# Side-chain swaps in an antibody Fv against an archaeal Lrp/AsnC regulator

The chemical problem at this site was to cover a mixed surface, in which hydrophobic side chains lay beside charged lysines and exposed backbone groups, without burying polar atoms unpaired. The surface spanned helix and strand residues of an archaeal Lrp/AsnC family transcriptional regulator. All structures and binding effects described here were computed, and none of the binders was made or assayed.

Target sequence: MVDRASYEGVTAIVGLKIVPGMEDTVCNESGSLAGISHTFKSFGSFDVIVFLTLDHSDVPALLKRLKKVEGVLDVHPLKFVP

Starting Fv: VH: QVQLQESGPGLVAPSQSLSITCTVSGFSLTSNAVNWVRQPPGKGLEWLGMILSDGSTAYNSALKSRLSISKDNSKSQVFLKMNSLHTDDTARYYCARQEDNALDYWGQGTTVTVSS VL: DIVLTQSPASLSASVGETVTITCRASGNVFWLLAWYQQKQGKSPQLLVYYASLLADGVPSRFSGSGSGTQYSLKINSLQPDDFGSYYCQHSWSSPYTFGGGTKLEIK

This is the structural model for those sequences.
Amino acid sequence: MVDRASYEGVTAIVGLKIVPGMEDTVCNESGSLAGISHTFKSFGSFDVIVFLTLDHSDVPALLKRLKKVEGVLDVHPLKFVP
Amino acid sequence: QVQLQESGPGLVAPSQSLSITCTVSGFSLTSNAVNWVRQPPGKGLEWLGMILSDGSTAYNSALKSRLSISKDNSKSQVFLKMNSLHTDDTARYYCARQEDNALDYWGQGTTVTVSS
Amino acid sequence: DIVLTQSPASLSASVGETVTITCRASGNVFWLLAWYQQKQGKSPQLLVYYASLLADGVPSRFSGSGSGTQYSLKINSLQPDDFGSYYCQHSWSSPYTFGGGTKLEIK
């Protein structure tokens, strides 16, 4: 359970599908991108979950950058936070 | 250098089956999904379905009982089959590569006319 | 299924004008919205992906914007070559769907 204060300013949540075995690499590289506040390994439909703190108008550029991270197969937004 | 080319039968009788082959070059079917889209004469675009790089498929909800998409990675070919044709299945059929959640390269399309 | 409603269905405009085409989704598509141009007798061509990113080779007079359920394509300083039909398409969930199209006629 993470602190609510540490998630303040989140504007979107994005799921990633990745190449098996690249979970740590993807978490590290995606977590270093500007506008991503948290990355987590996940079980289920997505392998990595990332939390965005960008203004909504800046999200498209970040989705493109996430897709270019080595090991990322698919980028799927999960939640819009107004 | 990315190219897709559709090859189909042209004229088909109602109640028969349609088979169209999409031959791709400049990319691998193990790297990108391929989508099928059709356009009836004078009308808009209709998504039919797709086959993902891993071979899984998804279909248009209204047509899925009649559609089958498959591929042969080694031949760089994607196949569309549609059963139980109606005259309103007359359309131009396209295959298209999926990249960045959009269709960035399209074939020229092949026209299929369903008529007696 | 998510339904995309484009407006207007058709419009006429003069060279040099600015036009805006809208695409309203029946549910959130989360920036996974693309715009295509189709000239008479040709295959569609990608203009915009991820709602606002231009595809390679697309002139900067085209721009996309929006989020949630509301998206737009703007064409500044219309050129004669911009004549044709425009379609939005979402790729957020299966099935993908297209909007009904917008026919742009240039004088």
């Amino acid at each position: 359970m993470v602190d609510r204060a540490s998630y303040e300013g989140v504007t979107a949540i994005v799921g990633l599908k990745i190449v098996p075995g690249m979970e740590d690499t993807v978490c590290n590289e995606s977590g270093s991108l500007a506008g991503i506040s948290h990355t987590f390994k996940s079980f289920g439909s997505f392998d990595v979950i990332v939390f965005l703190t960008l203004d909504h108008s800046d999200v498209p550029a970040l989705l493109k950058r996430l897709k270019k991270v080595e090991g990322v197969l698919d980028v799927h937004p999960l939640k819009f936070v107004p | 250098q990315v190219q897709l080319q559709e090859s189909g039968p042209g004229l088909v009788a109602p109640s028969q089956s349609l088979s169209i082959t999409c031959t791709v070059s400049g990319f691998s079917l193990t790297s990108n999904a391929v989508n099928w889209v059709r356009q009836p004469p004078g009308k808009g675009l209709e998504w039919l379905g797709m086959i993902l790089s891993d071979g899984s498929t998804a279909y248009n909800s209204a047509l899925k009982s009649r559609l089958s998409i498959s591929k042969d990675n080694s031949k760089s070919q994607v196949f569309l089959k549609m059963n139980s044709l109606h005259t309103d299945d007359t359309a131009r059929y396209y295959c298209a590569r999926q990249e960045d959640n959009a269709l960035d390269y399209w074939g020229q399309g092949t026209t299929v006319t369903v008529s007696s | 299924d998510i339904v995309l409603t484009q407006s207007p269905a058709s419009l006429s405009a003069s060279v040099g004008e600015t036009v805006t085409i809208t695409c309203r989704a029946s549910g959130n598509v989360f920036w996974l919205l693309a715009w295509y141009q189709q000239k008479q007798g040709k295959s569609p061509q990608l203009l915009v992906y991820y709602a606002s990113l231009l595809a390679d080779g697309v002139p900067s007079r085209f721009s996309g914007s929006g989020s949630g359920t509301q998206y737009s394509l703007k064409i500044n300083s219309l050129q004669p070559d911009d004549f044709g039909s425009y379609y939005c398409q979402h790729s957020w969930s299966s099935p993908y769907t297209f909007g009904g199209g917008t026919k742009l006629e240039i004088k």

Residues were numbered sequentially along each chain, rather than by an antibody scheme, and HC and LC denote the binder's heavy and light chains. In the starting model, the LC loops met the target's helical His56–Lys64 stretch and its His76–Phe80 strand, while HC Glu99 and Asp100 formed salt bridges with target Lys67 and Lys64, respectively. Each trial was built on and compared with the baseline, the best design up to that point.

## Trial 1: LC positions 50, 53 and 92

LC p.Tyr50Gln/p.Leu53Gly/p.Trp92Phe was predicted to destabilize the complex severely. In CDR-L2, Tyr50 had rested against target Pro60, Leu63 and Lys64, and Leu53 against Pro60, Ala61 and Lys64. Trp92, in CDR-L3, had hydrogen-bonded to target His76 and Pro77. The variant could not be placed reliably. Lost hydrophobic cover over the helix was a plausible cause, but no single swap could be blamed.

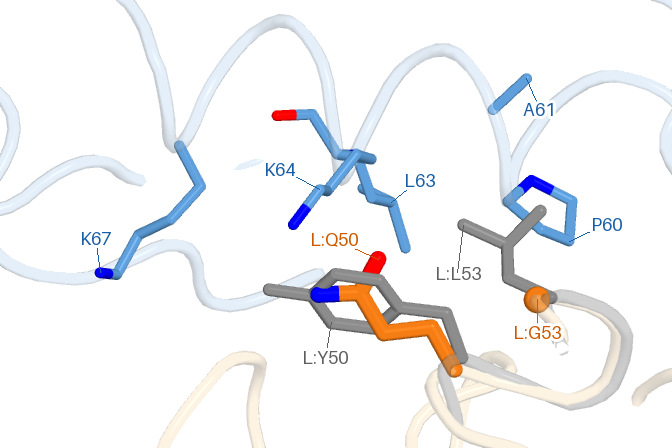
LC p.Tyr50Gln/p.Leu53Gly overlaid on the baseline pose near target Pro60, Leu63 and Lys64, with old side chains gray, new ones orange and target residues blue. These views use one predicted model apiece and draw its polar contacts as dashes; the description keeps to bonds found in a majority of the models.

## Trial 2: LC position 92

With LC p.Trp92Asn, predicted stability was essentially unchanged, and the baseline was retained. Tryptophan had lain against target His76, hydrogen-bonding to it through its own backbone and also to the backbone of Pro77. Asparagine only grazed Pro77. The contacts did not explain why this loss cost so little.

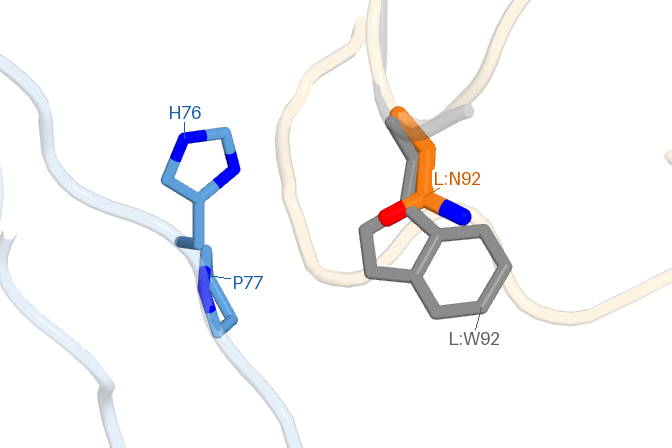
LC p.Trp92Asn beside target His76 and Pro77.

## Trial 3: HC position 101 and LC positions 32 and 53

Combining HC p.Asn101Thr with LC p.Leu32Trp/p.Leu53Ala was expected to hurt binding badly. HC Asn101 in CDR-H3 had brushed target Asp74 and Val75, LC Leu32 in CDR-L1 had leaned on Pro77, and LC Leu53 had covered part of the helix. No dependable binding mode emerged. Tryptophan may have crowded the strand, or alanine exposed the helix, but the effects were inseparable.

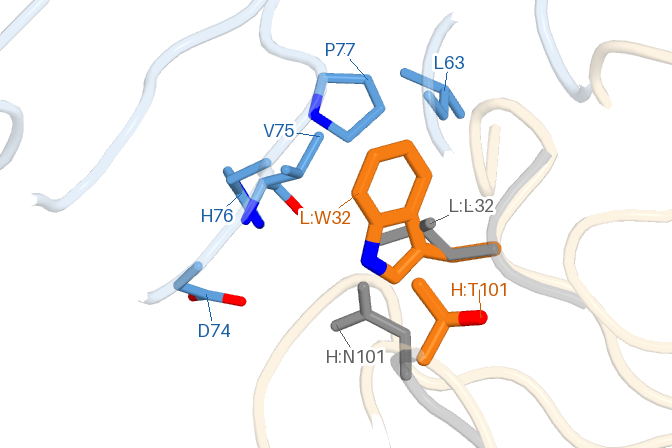
LC p.Leu32Trp and HC p.Asn101Thr overlaid on the baseline pose near target Asp74, Val75, His76 and Pro77.

## Trial 4: LC position 53

LC p.Leu53Glu alone was predicted to destabilize the complex greatly. Leucine's contacts with target Pro60, Ala61 and Lys64 gave way to an uncertain pose. Although a lysine was close, its long stem is hydrocarbon, as are the proline and alanine side chains. A carboxylate there probably lost water without adequate compensation.

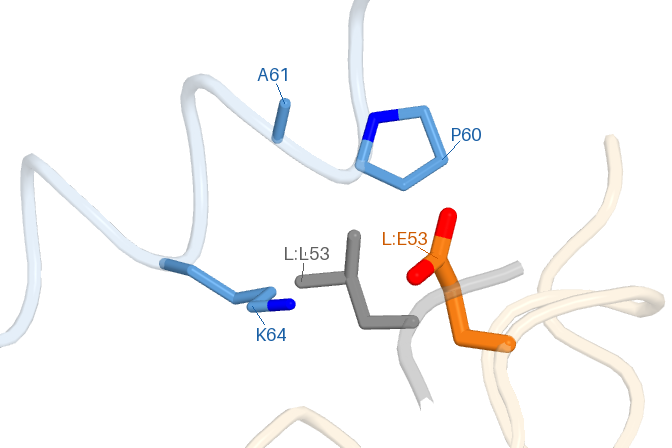
LC p.Leu53Glu beside target Pro60, Ala61 and Lys64.

## Trial 5: LC position 50

For LC p.Tyr50Thr, the prediction was a sharply destabilized complex. The tyrosine ring had spanned target Pro60, Leu63 and Lys64, whereas the threonine variant had no trustworthy placement. Threonine retained a hydroxyl but probably lacked the reach and flat surface to bridge successive helical turns.

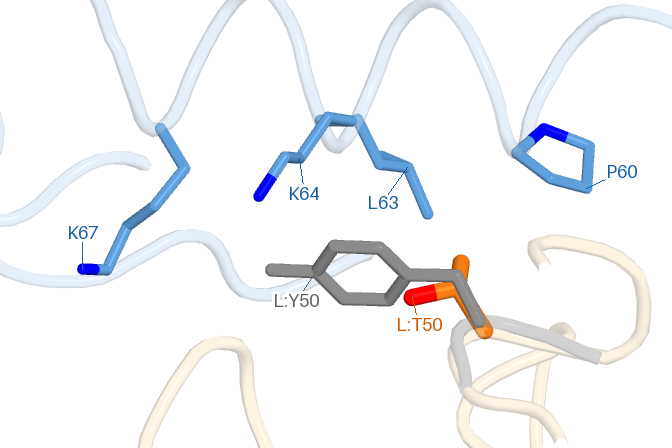
LC p.Tyr50Thr overlaid on the baseline pose near target Pro60, Leu63, Lys64 and Lys67.

## Trial 6: LC position 49

The framework swap LC p.Tyr49Val was expected to hurt considerably. Tyr49 had made only glancing contact with target Lys64, yet the valine variant could not be docked convincingly. That contact hardly explained the loss. The ring may have supported neighbouring loops, as it often does in antibodies.

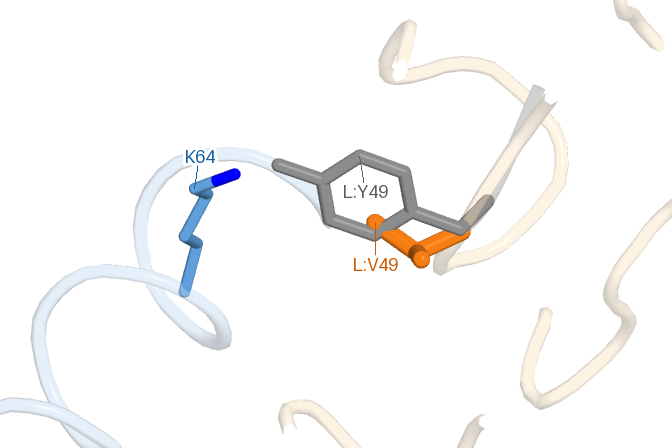
LC p.Tyr49Val beside target Lys64.

## Trial 7: HC position 100

HC p.Asp100Leu was predicted to destabilize the complex markedly. This CDR-H3 aspartate had lain against target Lys64 and formed a salt bridge with it; with leucine, the binding geometry was unresolved. A hydrocarbon side chain could not offset the positive charge of Lys64 and nearby Lys67, which probably mattered.

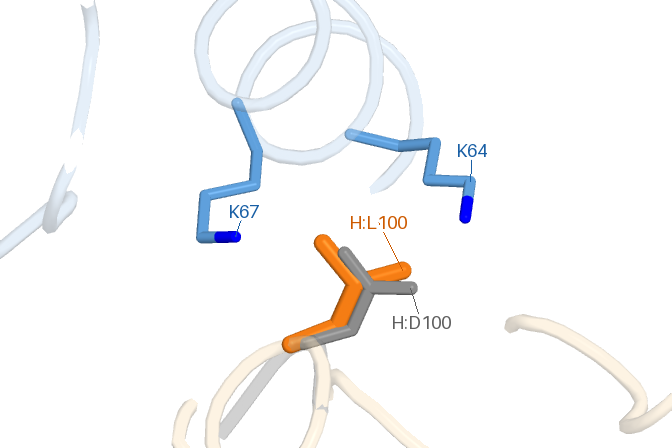
HC p.Asp100Leu overlaid on the baseline pose near target Lys64 and Lys67.

## Trial 8: LC position 49

LC p.Tyr49Gly was expected to hurt binding heavily. The light touch on target Lys64 was again replaced by an unreliable pose. Since neither valine nor glycine could stand in, tyrosine's bulk or hydroxyl appeared to contribute more than its direct contact suggested.

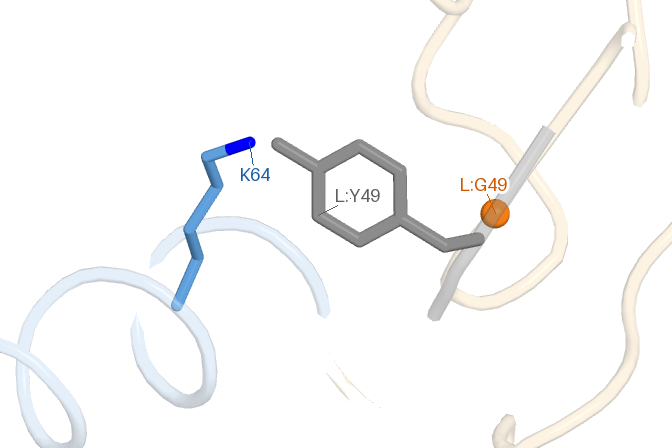
LC p.Tyr49Gly beside target Lys64.

## Trial 9: LC position 50

Introducing LC p.Tyr50Val was predicted to destabilize the complex substantially. No credible arrangement replaced the ring's contacts with target Pro60, Leu63 and Lys64. Valine resembles threonine in shape but is nonpolar, so their shared outcome suggested that hydrophobicity could not compensate for a short, branched side chain.

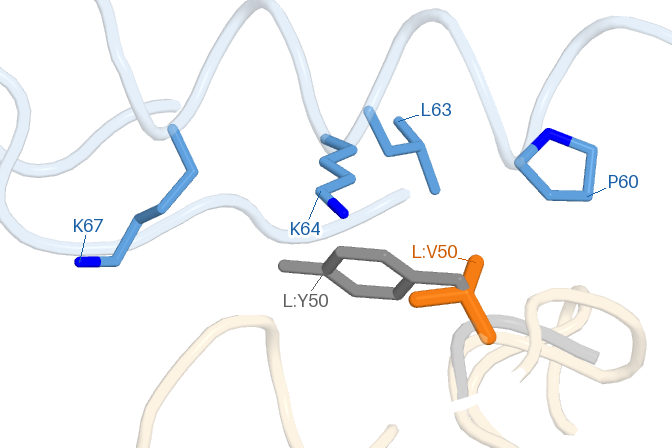
LC p.Tyr50Val near target Pro60, Leu63, Lys64 and Lys67.

## Trial 10: LC position 92

LC p.Trp92Tyr was predicted to stabilize the complex and entered the baseline. Like tryptophan, tyrosine lay against target His76 and hydrogen-bonded to the Pro77 backbone, although the bond from its own backbone to His76 was absent. The smaller ring may have fitted the strand more comfortably; no added contact accounted for the gain.

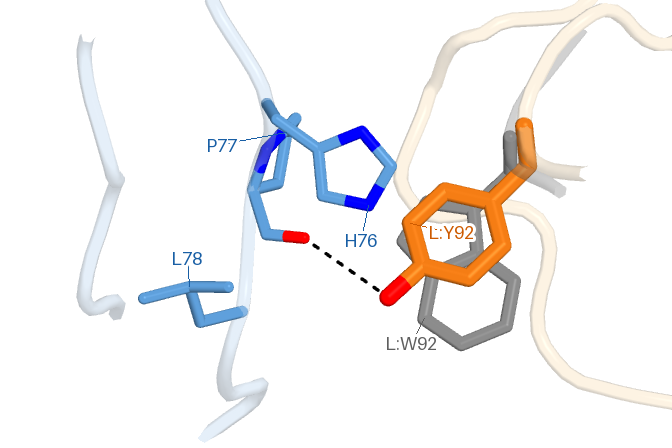
LC p.Trp92Tyr beside target His76, Pro77 and Leu78.

## Trial 11: HC position 99

HC p.Glu99Asp was expected neither to help nor to hurt appreciably, and was not adopted here. In the current baseline, this CDR-H3 glutamate only skimmed target Lys67, whereas the shorter aspartate formed a salt bridge. Exposed ion pairs compete with water, which may explain why the bridge brought no clear benefit.

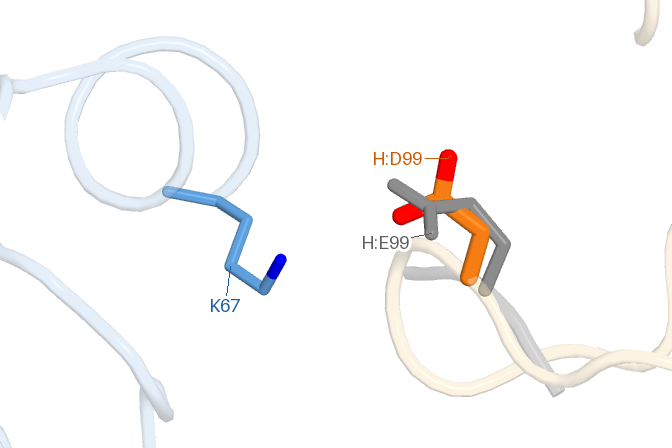
HC p.Glu99Asp beside target Lys67.

## Trial 12: LC position 92

LC p.Tyr92Thr was expected to hurt, so tyrosine stayed. Threonine made no persistent contact with the target, giving up both the His76 packing and the hydrogen bond to the Pro77 backbone. It was probably too short. Because asparagine had matched tryptophan, the advantage seemed particular to tyrosine rather than general to large rings.

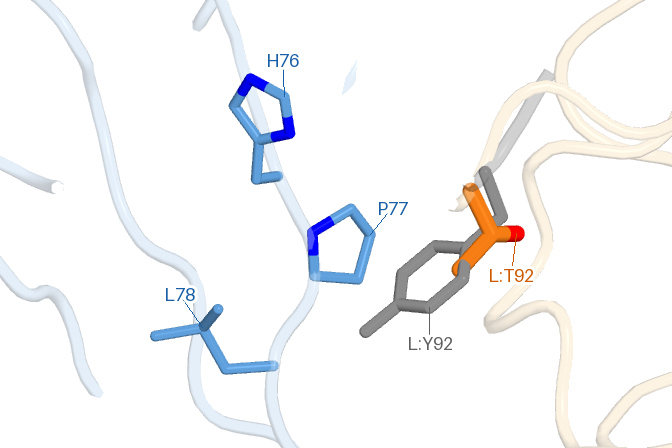
LC p.Tyr92Thr near target His76, Pro77 and Leu78.

## Trial 13: LC position 30

In CDR-L1, LC p.Phe30Met was predicted to stabilize the complex and was carried forward. Both residues lay along target Pro77, Leu78, Lys79 and Phe80, so the contacts alone did not distinguish them. Flexible, nonpolar methionine may have followed the uneven strand surface better than a rigid ring.

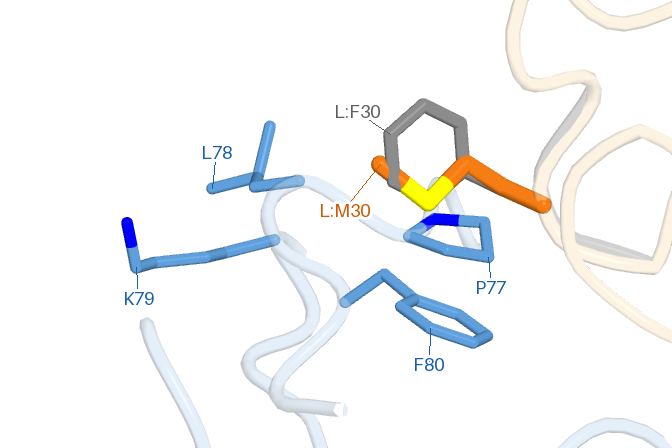
LC p.Phe30Met along target Pro77, Leu78, Lys79 and Phe80.

## Trial 14: HC positions 99, 100 and 101

HC p.Glu99Leu/p.Asp100Ser/p.Asn101Ser was predicted to destabilize the complex profoundly. The salt bridge from HC Asp100 to target Lys64, and marginal contacts with Lys67, Asp74 and Val75, gave way to an indeterminate pose. Removing both acids facing the lysines was a likely cause, consistent with trial 7, though individual contributions were unknown.

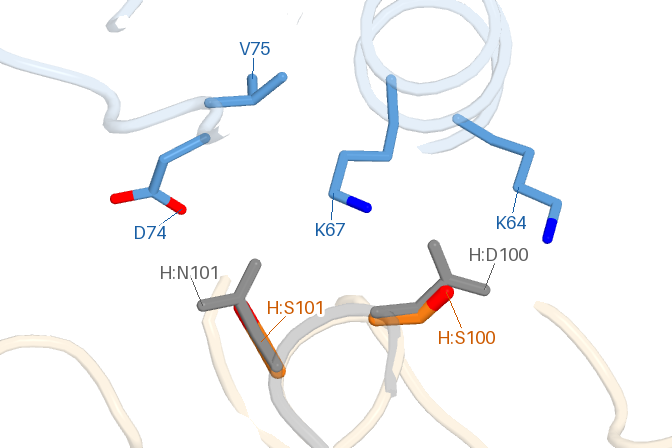
HC p.Asp100Ser/p.Asn101Ser overlaid on the baseline pose near target Lys64, Lys67, Asp74 and Val75.

## Trial 15: HC positions 99 and 100 and LC position 49

Together, HC p.Glu99Gln/p.Asp100Thr and LC p.Tyr49Leu were expected to hurt severely. The original residues had faced target Lys67 and Lys64, and the variant found no well-defined placement. Neutral polar groups may have been poor substitutes for the acids, but replacing LC Tyr49, already shown to be sensitive, could equally have been responsible.

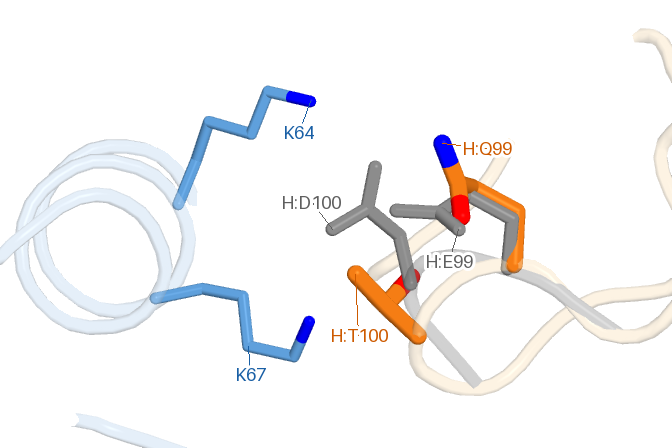
HC p.Glu99Gln/p.Asp100Thr overlaid on the baseline pose near target Lys64 and Lys67.

## Trial 16: HC position 99 and LC positions 31 and 52

HC p.Glu99Asp with LC p.Trp31Tyr/p.Ser52Gln was predicted to stabilize the complex, and all three swaps were kept. HC Asp99 again formed a salt bridge with target Lys67. In CDR-L1, Tyr31 preserved tryptophan's hydrogen bond to the target His56 backbone and its packing against His56, Val59, Pro60 and Phe80, but relinquished Ala12 and Pro77. In CDR-L2, the longer Gln52 settled against target Pro60, which serine had scarcely reached.

Neighbouring contacts shifted too. HC Asp100 lost its salt bridge to target Lys64 and came to lie against Lys67. LC Tyr49 gained a hydrogen bond to Lys64, the LC Tyr92 backbone gained one to His76, and LC Leu53 withdrew from Pro60 and Ala61. The aspartate swap had been neutral alone on an earlier baseline, hinting that the LC swaps or the combination mattered, but neither LC swap was isolated.

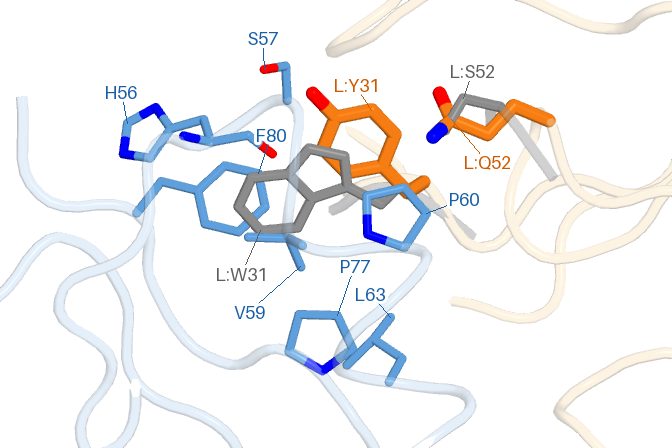
LC p.Trp31Tyr/p.Ser52Gln near target His56, Val59, Pro60 and Phe80.

## The resulting design

The best design overall carried HC p.Glu99Asp and LC p.Phe30Met/p.Trp31Tyr/p.Ser52Gln/p.Trp92Tyr. It was predicted to form a far more stable complex than the starting Fv, with a confidently modelled interface.

Final Fv: VH: QVQLQESGPGLVAPSQSLSITCTVSGFSLTSNAVNWVRQPPGKGLEWLGMILSDGSTAYNSALKSRLSISKDNSKSQVFLKMNSLHTDDTARYYCARQDDNALDYWGQGTTVTVSS VL: DIVLTQSPASLSASVGETVTITCRASGNVMYLLAWYQQKQGKSPQLLVYYAQLLADGVPSRFSGSGSGTQYSLKINSLQPDDFGSYYCQHSYSSPYTFGGGTKLEIK

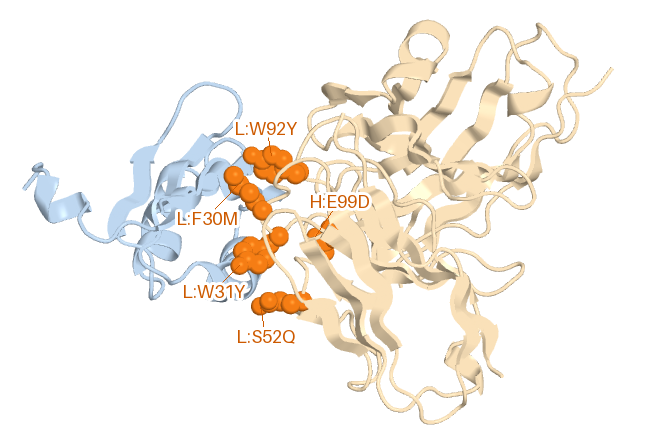
The whole final complex, with the target pale blue, the binder pale orange and side chains differing from the start as orange spheres.

## What the predictions favored at this site

On the target helix around Pro60, Leu63 and Lys64, the predictions favored broad side-chain cover: tyrosine at LC 50, leucine at LC 53 and a framework tyrosine at LC 49. LC Tyr31 linked target His56, Val59 and Pro60 to Phe80, with LC Gln52 alongside, although these two were supported only in combination.

Along the target strand, they favored flexible, hydrophobic methionine at LC 30 and tyrosine at LC 92 against His76. In the final model, LC Leu32 also met target His76 and Pro77, and HC Asn101 hydrogen-bonded to the Val75 backbone.

Near target Lys64 and Lys67, they favored an acidic CDR-H3. Either acid served at HC 99, and every variant lacking HC Asp100 fared much worse, even though its particular salt bridge to Lys64 proved dispensable. The changes to avoid were small residues at LC 49 or 50, glutamate at LC 53, threonine at LC 92 and loss of the negative charge facing the lysines.